Client: My target is a DUF4031 domain-containing protein from Actinomycetes. Where does my antibody Fv sit on it?

Target: MTVYVDNARIPARVGRHATTWSHLFADTQDELHAFAARLGLRRSWFQDPVKIGKPFKARPGSRAAENWHYDVTESKRAQAVRLGAVEVSWRDAVAIINARYQAGQGAESEMEKQA

Starting heavy (HC) and light (LC) chains: VH: EVQLVESGGGLIQPGGSLRLSCVVSGFTFRLSQMSWIRQAPGKGLEWVSVIRLLNIASYADSVKGRFTISRDSSQNTLYLQMNSLRAEDTAVYYCARERRSLNAWGQGTLVTVSS VL: DIQMTQSPSPLSASVGDRVTITCQASQDISHFLNWYQQKPGKAPKLLIHDASKLRAGVPSRFSGSGSGTDFTFTISSLQPEDIATYYCQQSFITPLTFGGGTKVEIK

Folding the sequences together gives this model.
Amino acid sequence: MTVYVDNARIPARVGRHATTWSHLFADTQDELHAFAARLGLRRSWFQDPVKIGKPFKARPGSRAAENWHYDVTESKRAQAVRLGAVEVSWRDAVAIINARYQAGQGAESEMEKQA
Amino acid sequence: EVQLVESGGGLIQPGGSLRLSCVVSGFTFRLSQMSWIRQAPGKGLEWVSVIRLLNIASYADSVKGRFTISRDSSQNTLYLQMNSLRAEDTAVYYCARERRSLNAWGQGTLVTVSS
Amino acid sequence: DIQMTQSPSPLSASVGDRVTITCQASQDISHFLNWYQQKPGKAPKLLIHDASKLRAGVPSRFSGSGSGTDFTFTISSLQPEDIATYYCQQSFITPLTFGGGTKVEIK
Repeated sequence: MTVYVDNARIPARVGRHATTWSHLFADTQDELHAFAARLGLRRSWFQDPVKIGKPFKARPGSRAAENWHYDVTESKRAQAVRLGAVEVSWRDAVAIINARYQAGQGAESEMEKQA
Repeated sequence: EVQLVESGGGLIQPGGSLRLSCVVSGFTFRLSQMSWIRQAPGKGLEWVSVIRLLNIASYADSVKGRFTISRDSSQNTLYLQMNSLRAEDTAVYYCARERRSLNAWGQGTLVTVSS
Repeated sequence: DIQMTQSPSPLSASVGDRVTITCQASQDISHFLNWYQQKPGKAPKLLIHDASKLRAGVPSRFSGSGSGTDFTFTISSLQPEDIATYYCQQSFITPLTFGGGTKVEIK
């Protein structure tokens, strides 16, 4: 099972200090939460598109609902990589989430139930 | 019915190369995470490599730089290219489907590296 | 890397006995722990995933428990067909790692 961290590095401010945000995500939410806890991330920092939307919350079961993640500073990003997170580009992160979404839409679901 | 069938094992001298194949059926191969696991005669199980979505691969330290995992989704075939083989690579090699667990296994193919 | 320590290494028991195998992870792996059965000459077979989730078709005499670093696998009443080697395996991060295995034999 795999936790990923992208390279978005979106400019941000934490207090008076400039930093960047990248995204920490995983194959499943419980994997992500377990890994995030080891990084010292608070559960309340979890970004769930179904619960948090600007301008709109994502509909459950939609592709947009699959964009759940934690935001990580450059320092936490480096720590995540040391702890075993797989570095991916922002473009690859989108493609991974798309592929995960397709798998959940039944592209493999009937055959996998037999396993 | 999920099926995985390994082939390509055999007797090879140290320094030689082999390519293992794993032909799969009964699930959506292109969206699946796949691993190679090996077992030396009379010994325990050792993870060798995984190929993920977008063909993102990881390797055990003991095989990095010598082994390459790949797949041809059009042929439902997983590969393990093994170069610079050593006596300690002697094992039965299994392919397995991974989704949080190794939930489907082939019957294995024996690789013997001996002078 | 996460080391998995499994005990007992060999185990002899009588038919009908309760068999307990333990597995300890060198780091917190939450519930991401699987148990496999391997009979001689065969590939391993998944019995339990996510520490305690019994795979469909696996007899109810098999069970698993634990979280964090300490895990237990139990056969409530050993049957002759349960002669096998049992492996724990963590699925939290790569490299995936297995316990050393527990060979279960009938006395």

Consultant: The modelled site spans the target's N-terminus, the stretch from Asp27 to Arg38, and the helix from Asp92 to Ala103. Every structure and binding effect here is computed, not measured. Numbering is sequential along each chain.

Client: Is HC Phe27Leu a better binder than the starting design?

Consultant: Yes, it is predicted to be better, so we keep it. The phenylalanine has no steady contact, and leucine only grazes target Glu112. The gain may be indirect, since HC Arg100 adds a salt bridge to target Glu31.

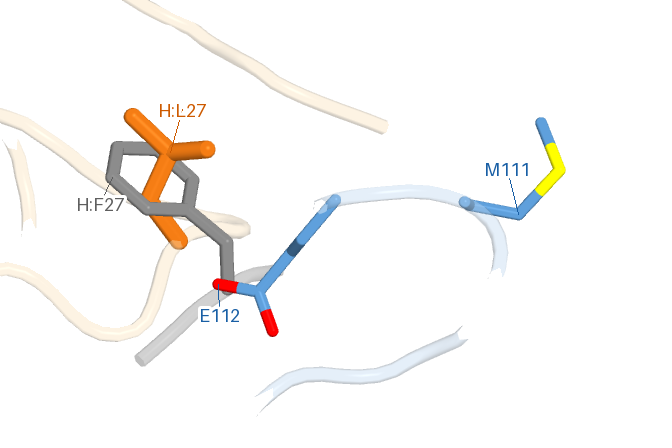
HC Phe27Leu near target Met111 and Glu112, with the old side chain gray, the new one orange and target residues blue. Each close-up shows one of several predicted models, with close polar atoms joined by dashes; the discussion ignores those that don't recur across predictions.

Client: Is the best design so far improved by LC Phe32Tyr + LC Ile93Tyr?

Consultant: It appears not; predicted binding worsens sharply. Phe32 lies against target Met1, Asp30, Glu31 and Ala34, and tyrosine trades most of that packing for hydrogen bonds. Tyr93 adds contact with target Phe35, but HC Arg100 loses bonds. Either edit could be responsible.

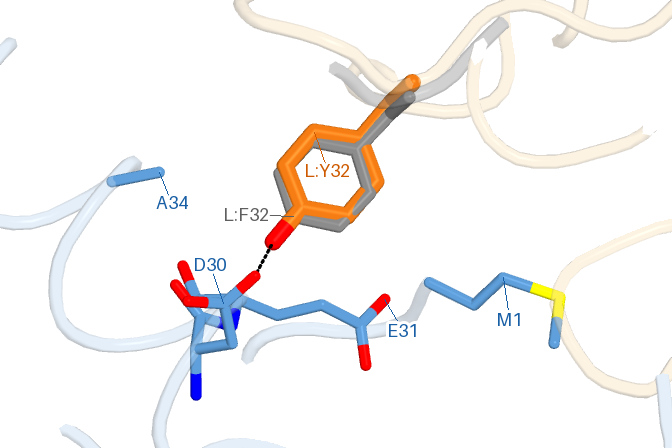
LC Phe32Tyr with target Met1, Asp30, Glu31 and Ala34.

Client: Is HC Arg52Asp a weaker or stronger partner?

Consultant: Far weaker, the prediction suggests. This CDR-H2 arginine packs against and hydrogen-bonds to target Thr2. The short, acidic aspartate yields no reliable pose, so its contacts are unknown.

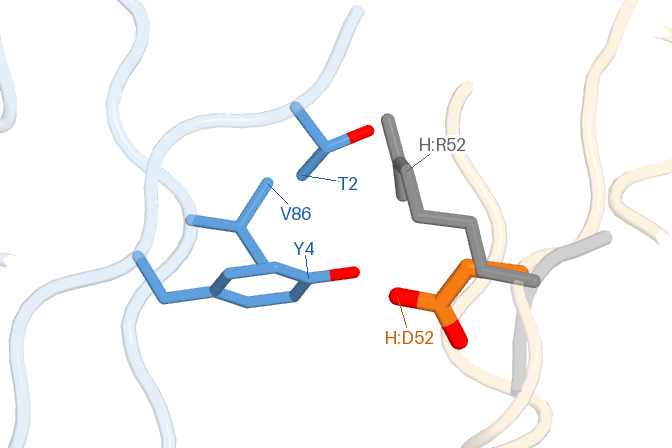
HC Arg52Asp, laid onto the earlier pose, with target Thr2, Tyr4 and Val86.

Client: Would you expect HC Leu27Phe + LC Phe92Gly to loosen the hold?

Consultant: Yes, I expect it to loosen greatly. In CDR-L3, Phe92 covers target Met1, Ala34, Phe35 and Arg38, whereas glycine just brushes Met1. That lost packing probably matters, though the design also undoes our earlier gain.

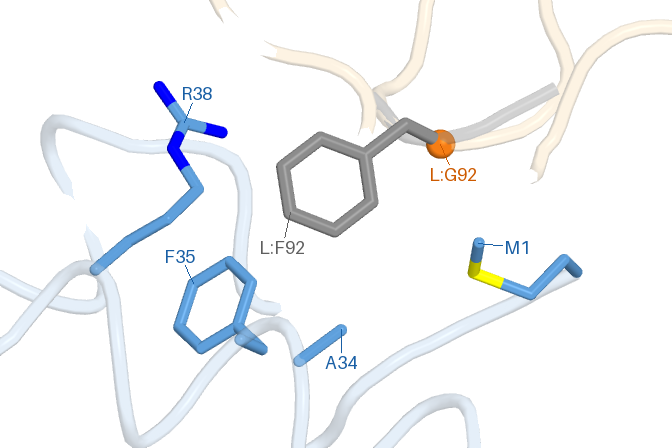
LC Phe92Gly with target Met1, Ala34, Phe35 and Arg38.

Client: Does HC Glu98Leu + HC Arg100Tyr damage the interface?

Consultant: Yes, predicted binding suffers. Leu98 replaces a hydrogen bond to target Met1's backbone with packing. Tyr100 rests on target Thr28, giving up arginine's hydrogen bond there and its salt bridges to Asp30 and Glu31. Losing charge beside those acids is the likelier cost.

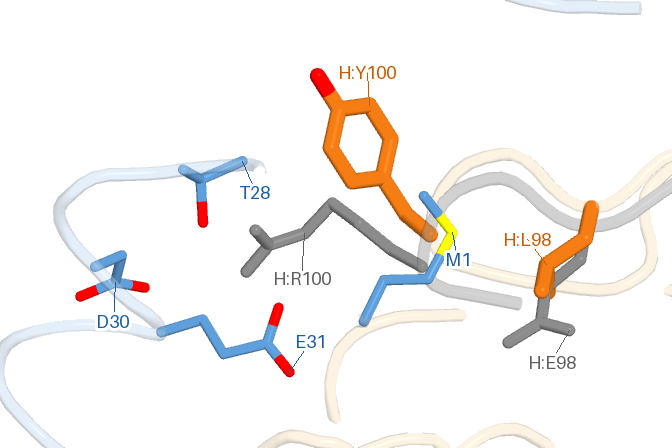
HC Glu98Leu + HC Arg100Tyr with target Met1, Thr28, Asp30 and Glu31.

Client: Is HC Leu54Val + LC His31Lys a stronger binder?

Consultant: Yes, it is computed to be stronger, and both edits stay. Valine keeps packing on target Ala95 and Ile96 while leaving Asp92. Lysine turns histidine's hydrogen bond with target Asp30 into a salt bridge. That pairing plausibly helps, but the credit can't be divided.

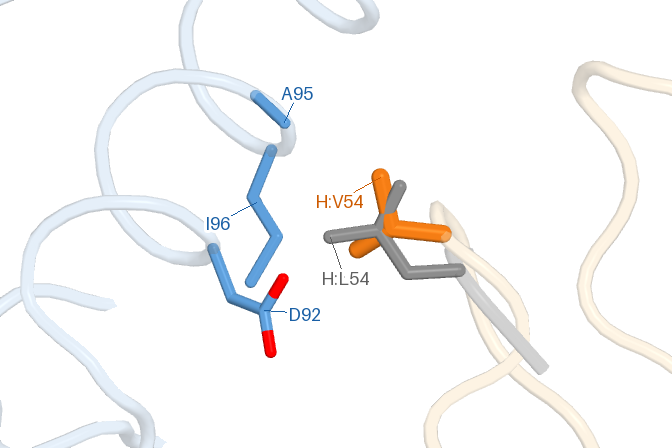
HC Leu54Val with target Asp92, Ala95 and Ile96.

Client: Does HC Arg52Lys beat the best design so far?

Consultant: No, it is a poorer binder in the model. Lysine keeps the charge and the bond to target Thr2, but loses the packing arginine now makes on Tyr4. Arginine's broad, flat tip may matter.

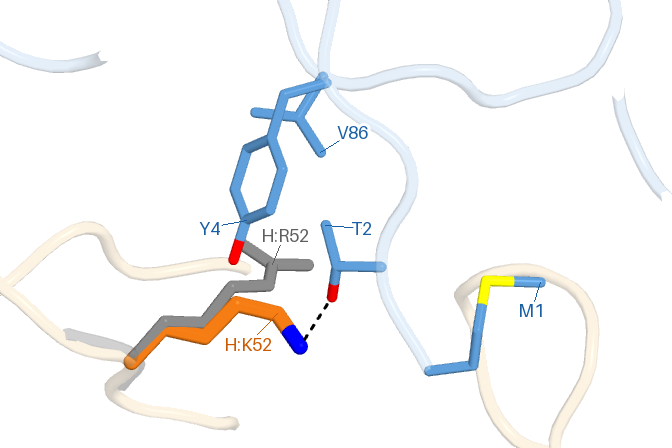
HC Arg52Lys with target Met1, Thr2, Tyr4 and Val86.

Client: Is the binder improved by HC Leu31Arg?

Consultant: It appears not; predicted binding worsens. This CDR-H1 leucine nestles against target Ala99, Ala103, Ala107 and Glu108, while arginine only skims Gln102, Ala107 and Glu108. The alanine-rich surface seems to prefer a nonpolar partner.

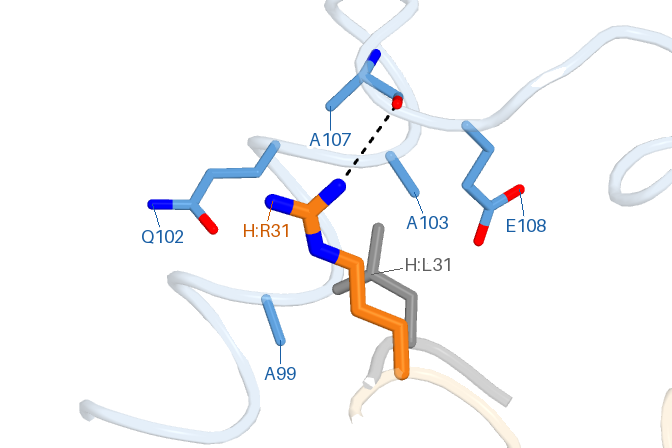
HC Leu31Arg with target Ala99, Gln102, Ala103, Ala107 and Glu108.

Client: Is LC Asp28Gly weaker or stronger?

Consultant: Apparently neither, by the prediction, so Asp28 stays. Both residues hydrogen-bond to target Arg38 through their own backbone, which probably makes the side chain dispensable.

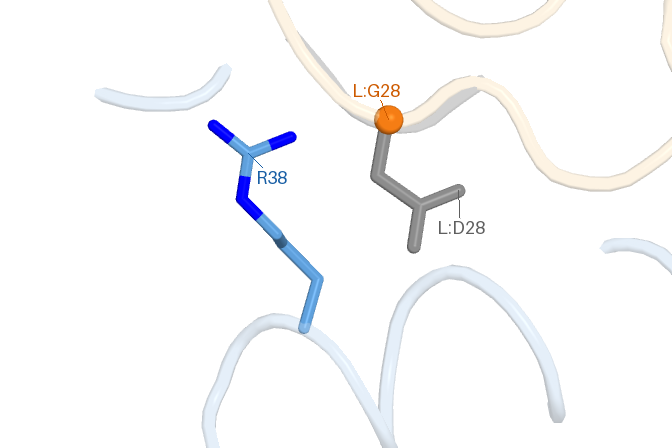
LC Asp28Gly with target Arg38.

Client: Would HC Thr28Phe + LC Lys31Tyr loosen the hold?

Consultant: Yes, it loosens in the model. Phenylalanine swaps threonine's hydrogen bonds with target Ala107 and Glu112 for packing on Ala107 and Met111. Tyrosine reduces the salt bridge with target Asp30 to a hydrogen bond and packing. Either exchange could hurt.

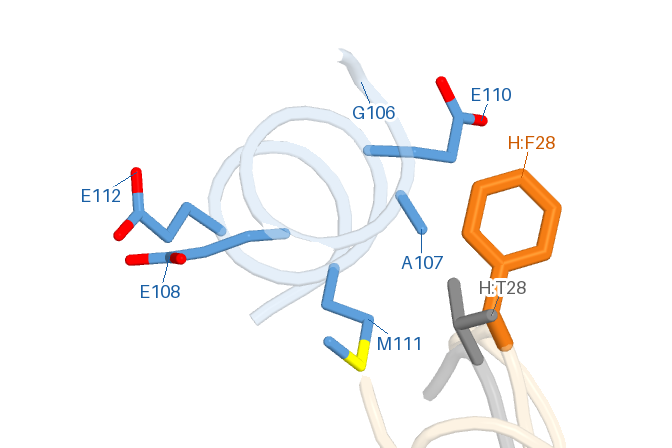
HC Thr28Phe with target Ala107, Met111 and Glu112.

Client: Does HC Arg97His + HC Glu98Val damage the interface?

Consultant: No, it benefits predicted binding, and we carry both forward. His97 gives up arginine's backbone bonds to target Glu112 and Gln114. Val98 packs on target Met1 instead of bonding to its backbone, and HC Val50 joins it. Nonpolar cover for Met1 may help, although Leu98 also touched it in a poorer design that lacked Arg100.

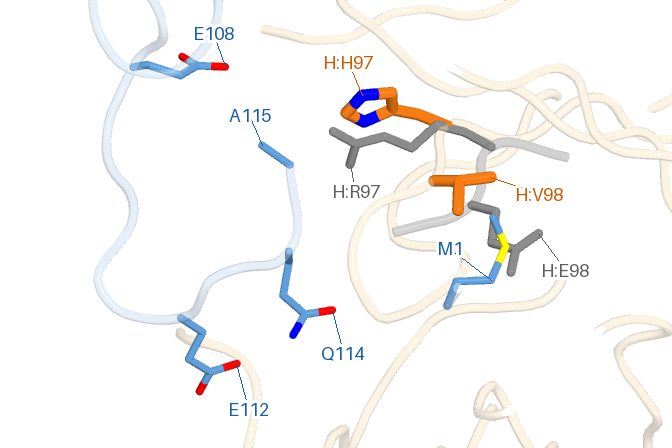
HC Arg97His + HC Glu98Val with target Met1, Glu112 and Gln114.

Client: Is HC Arg52His + HC Asn103Asp stronger?

Consultant: No, it is predicted to be weaker. Histidine holds target Thr2 but, like lysine, misses Tyr4. Neither residue at HC 103 makes steady contact, so I suspect position 52.

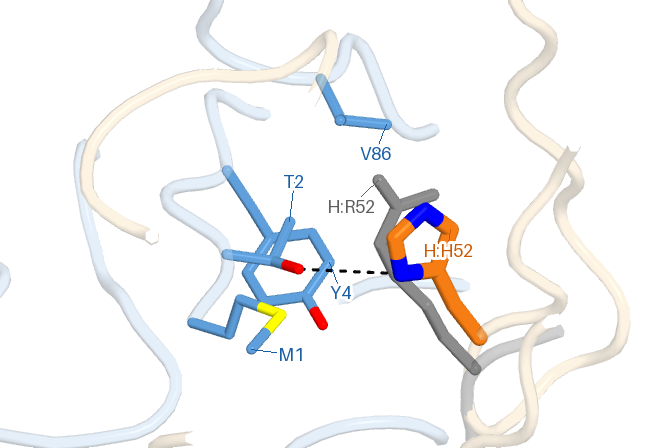
HC Arg52His with target Met1, Thr2, Tyr4 and Val86.

Client: Is LC Phe32Asn + LC Arg55Tyr better than the best design so far?

Consultant: No, it is computed to be much poorer. Small, polar asparagine hardly reaches target Glu31 and Ala34, where the ring packed, and LC Lys31 loses its salt bridge to Asp30. Position 55 has no steady contact either way, which points toward the missing ring.

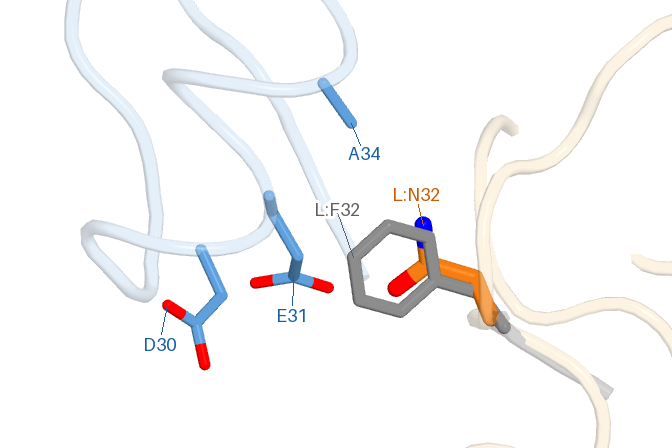
LC Phe32Asn with target Asp30, Glu31 and Ala34.

Client: Does HC Arg52Lys + LC Ser30Phe improve the binder?

Consultant: It appears not; modelled binding falls steeply. Lysine again loses target Tyr4, despite gaining a salt bridge to Asp27. Phe30 presses on target Ala34, which serine only grazed, and LC Asp28 loses its bond to Arg38. Lysine alone cost less in an earlier design, so the added bulk may contribute.

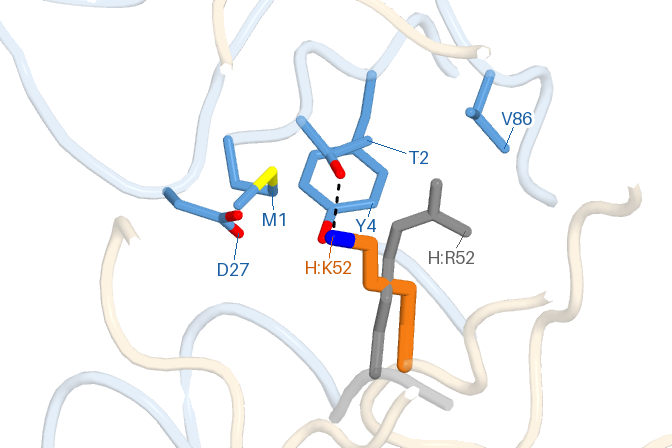
HC Arg52Lys with target Thr2, Tyr4 and Asp27.

Client: Is HC Arg99Phe + LC Ser30Ala a weaker or stronger partner?

Consultant: Weaker, the model suggests. Alanine grazes target Ala34 as serine does. Phe99 packs on target Met1, Asp27 and Thr28, where arginine only brushed Met1. However, HC Val50, HC Val98 and LC Leu96 all lose Met1, so the ring may displace better packing.

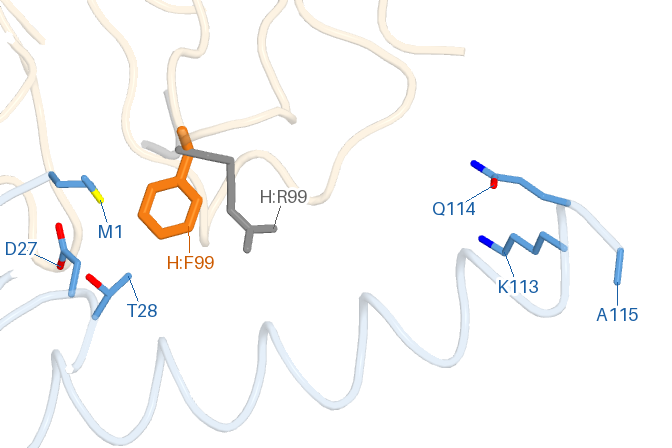
HC Arg99Phe with target Met1, Asp27 and Thr28.

Client: Would you expect HC Arg99Lys + LC Leu54Glu to loosen the hold?

Consultant: No, the expected hold is about unchanged, and neither edit is kept. Lysine skims target Met1 just as arginine does, and LC 54 has no steady contact before or after.

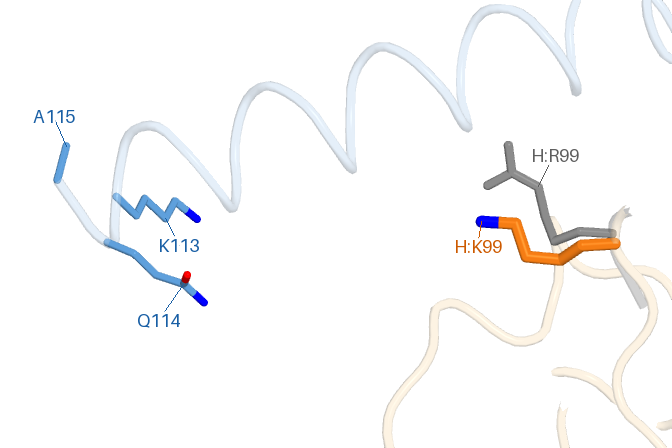
HC Arg99Lys with target Lys113, Gln114 and Ala115.

Client: Does HC Arg100Tyr + LC Phe32Asn damage the interface?

Consultant: Yes, predicted binding suffers badly. The edits remove arginine's bonds to target Thr28 and Asp30 and the ring lying on Asp30, Glu31 and Ala34. No trustworthy pose emerges, so I can't describe new contacts.

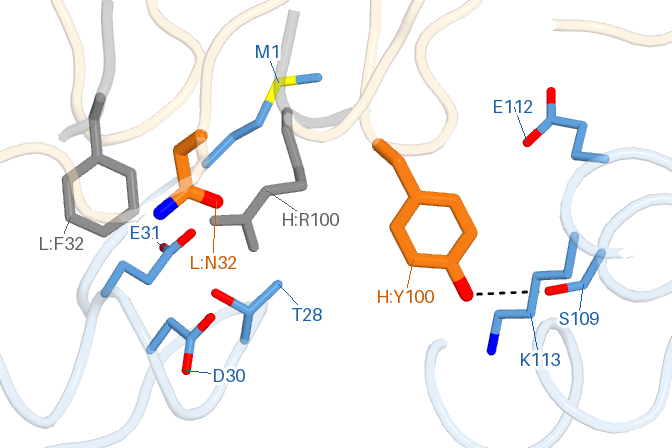
HC Arg100Tyr + LC Phe32Asn with target Thr28, Asp30 and Glu31.

Client: Which design is best overall?

Consultant: The one carrying HC Phe27Leu + HC Leu54Val + HC Arg97His + HC Glu98Val + LC His31Lys. It is predicted to bind far better than the start, with a confidently modelled interface.

Its sequences: VH: EVQLVESGGGLIQPGGSLRLSCVVSGLTFRLSQMSWIRQAPGKGLEWVSVIRLVNIASYADSVKGRFTISRDSSQNTLYLQMNSLRAEDTAVYYCAHVRRSLNAWGQGTLVTVSS VL: DIQMTQSPSPLSASVGDRVTITCQASQDISKFLNWYQQKPGKAPKLLIHDASKLRAGVPSRFSGSGSGTDFTFTISSLQPEDIATYYCQQSFITPLTFGGGTKVEIK

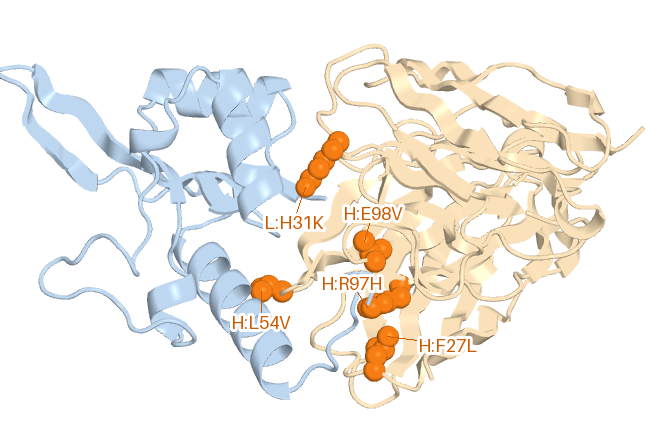
The final complex, with the target pale blue, the binder pale orange and changed side chains as orange spheres.

Client: What does this target want from a binder?

Consultant: The predictions favor positive charge beside target Asp30, from HC Arg100 and LC Lys31, and arginine at HC 52 to span target Thr2 and Tyr4. They favor phenylalanines at LC 32 and 92 against the helix bearing target Ala34. Aliphatic side chains suit the rest: HC Leu31, Leu53 and Val54 along target Ala95 to Ala103, and HC Val50, HC Val98 and LC Leu96 around target Met1.

They argue against replacing HC Arg52 or putting arginine at HC 31. More tentatively, since those edits came in pairs, they disfavor shrinking either phenylalanine, removing the charges near target Asp30, and adding rings at HC 99 or LC 30.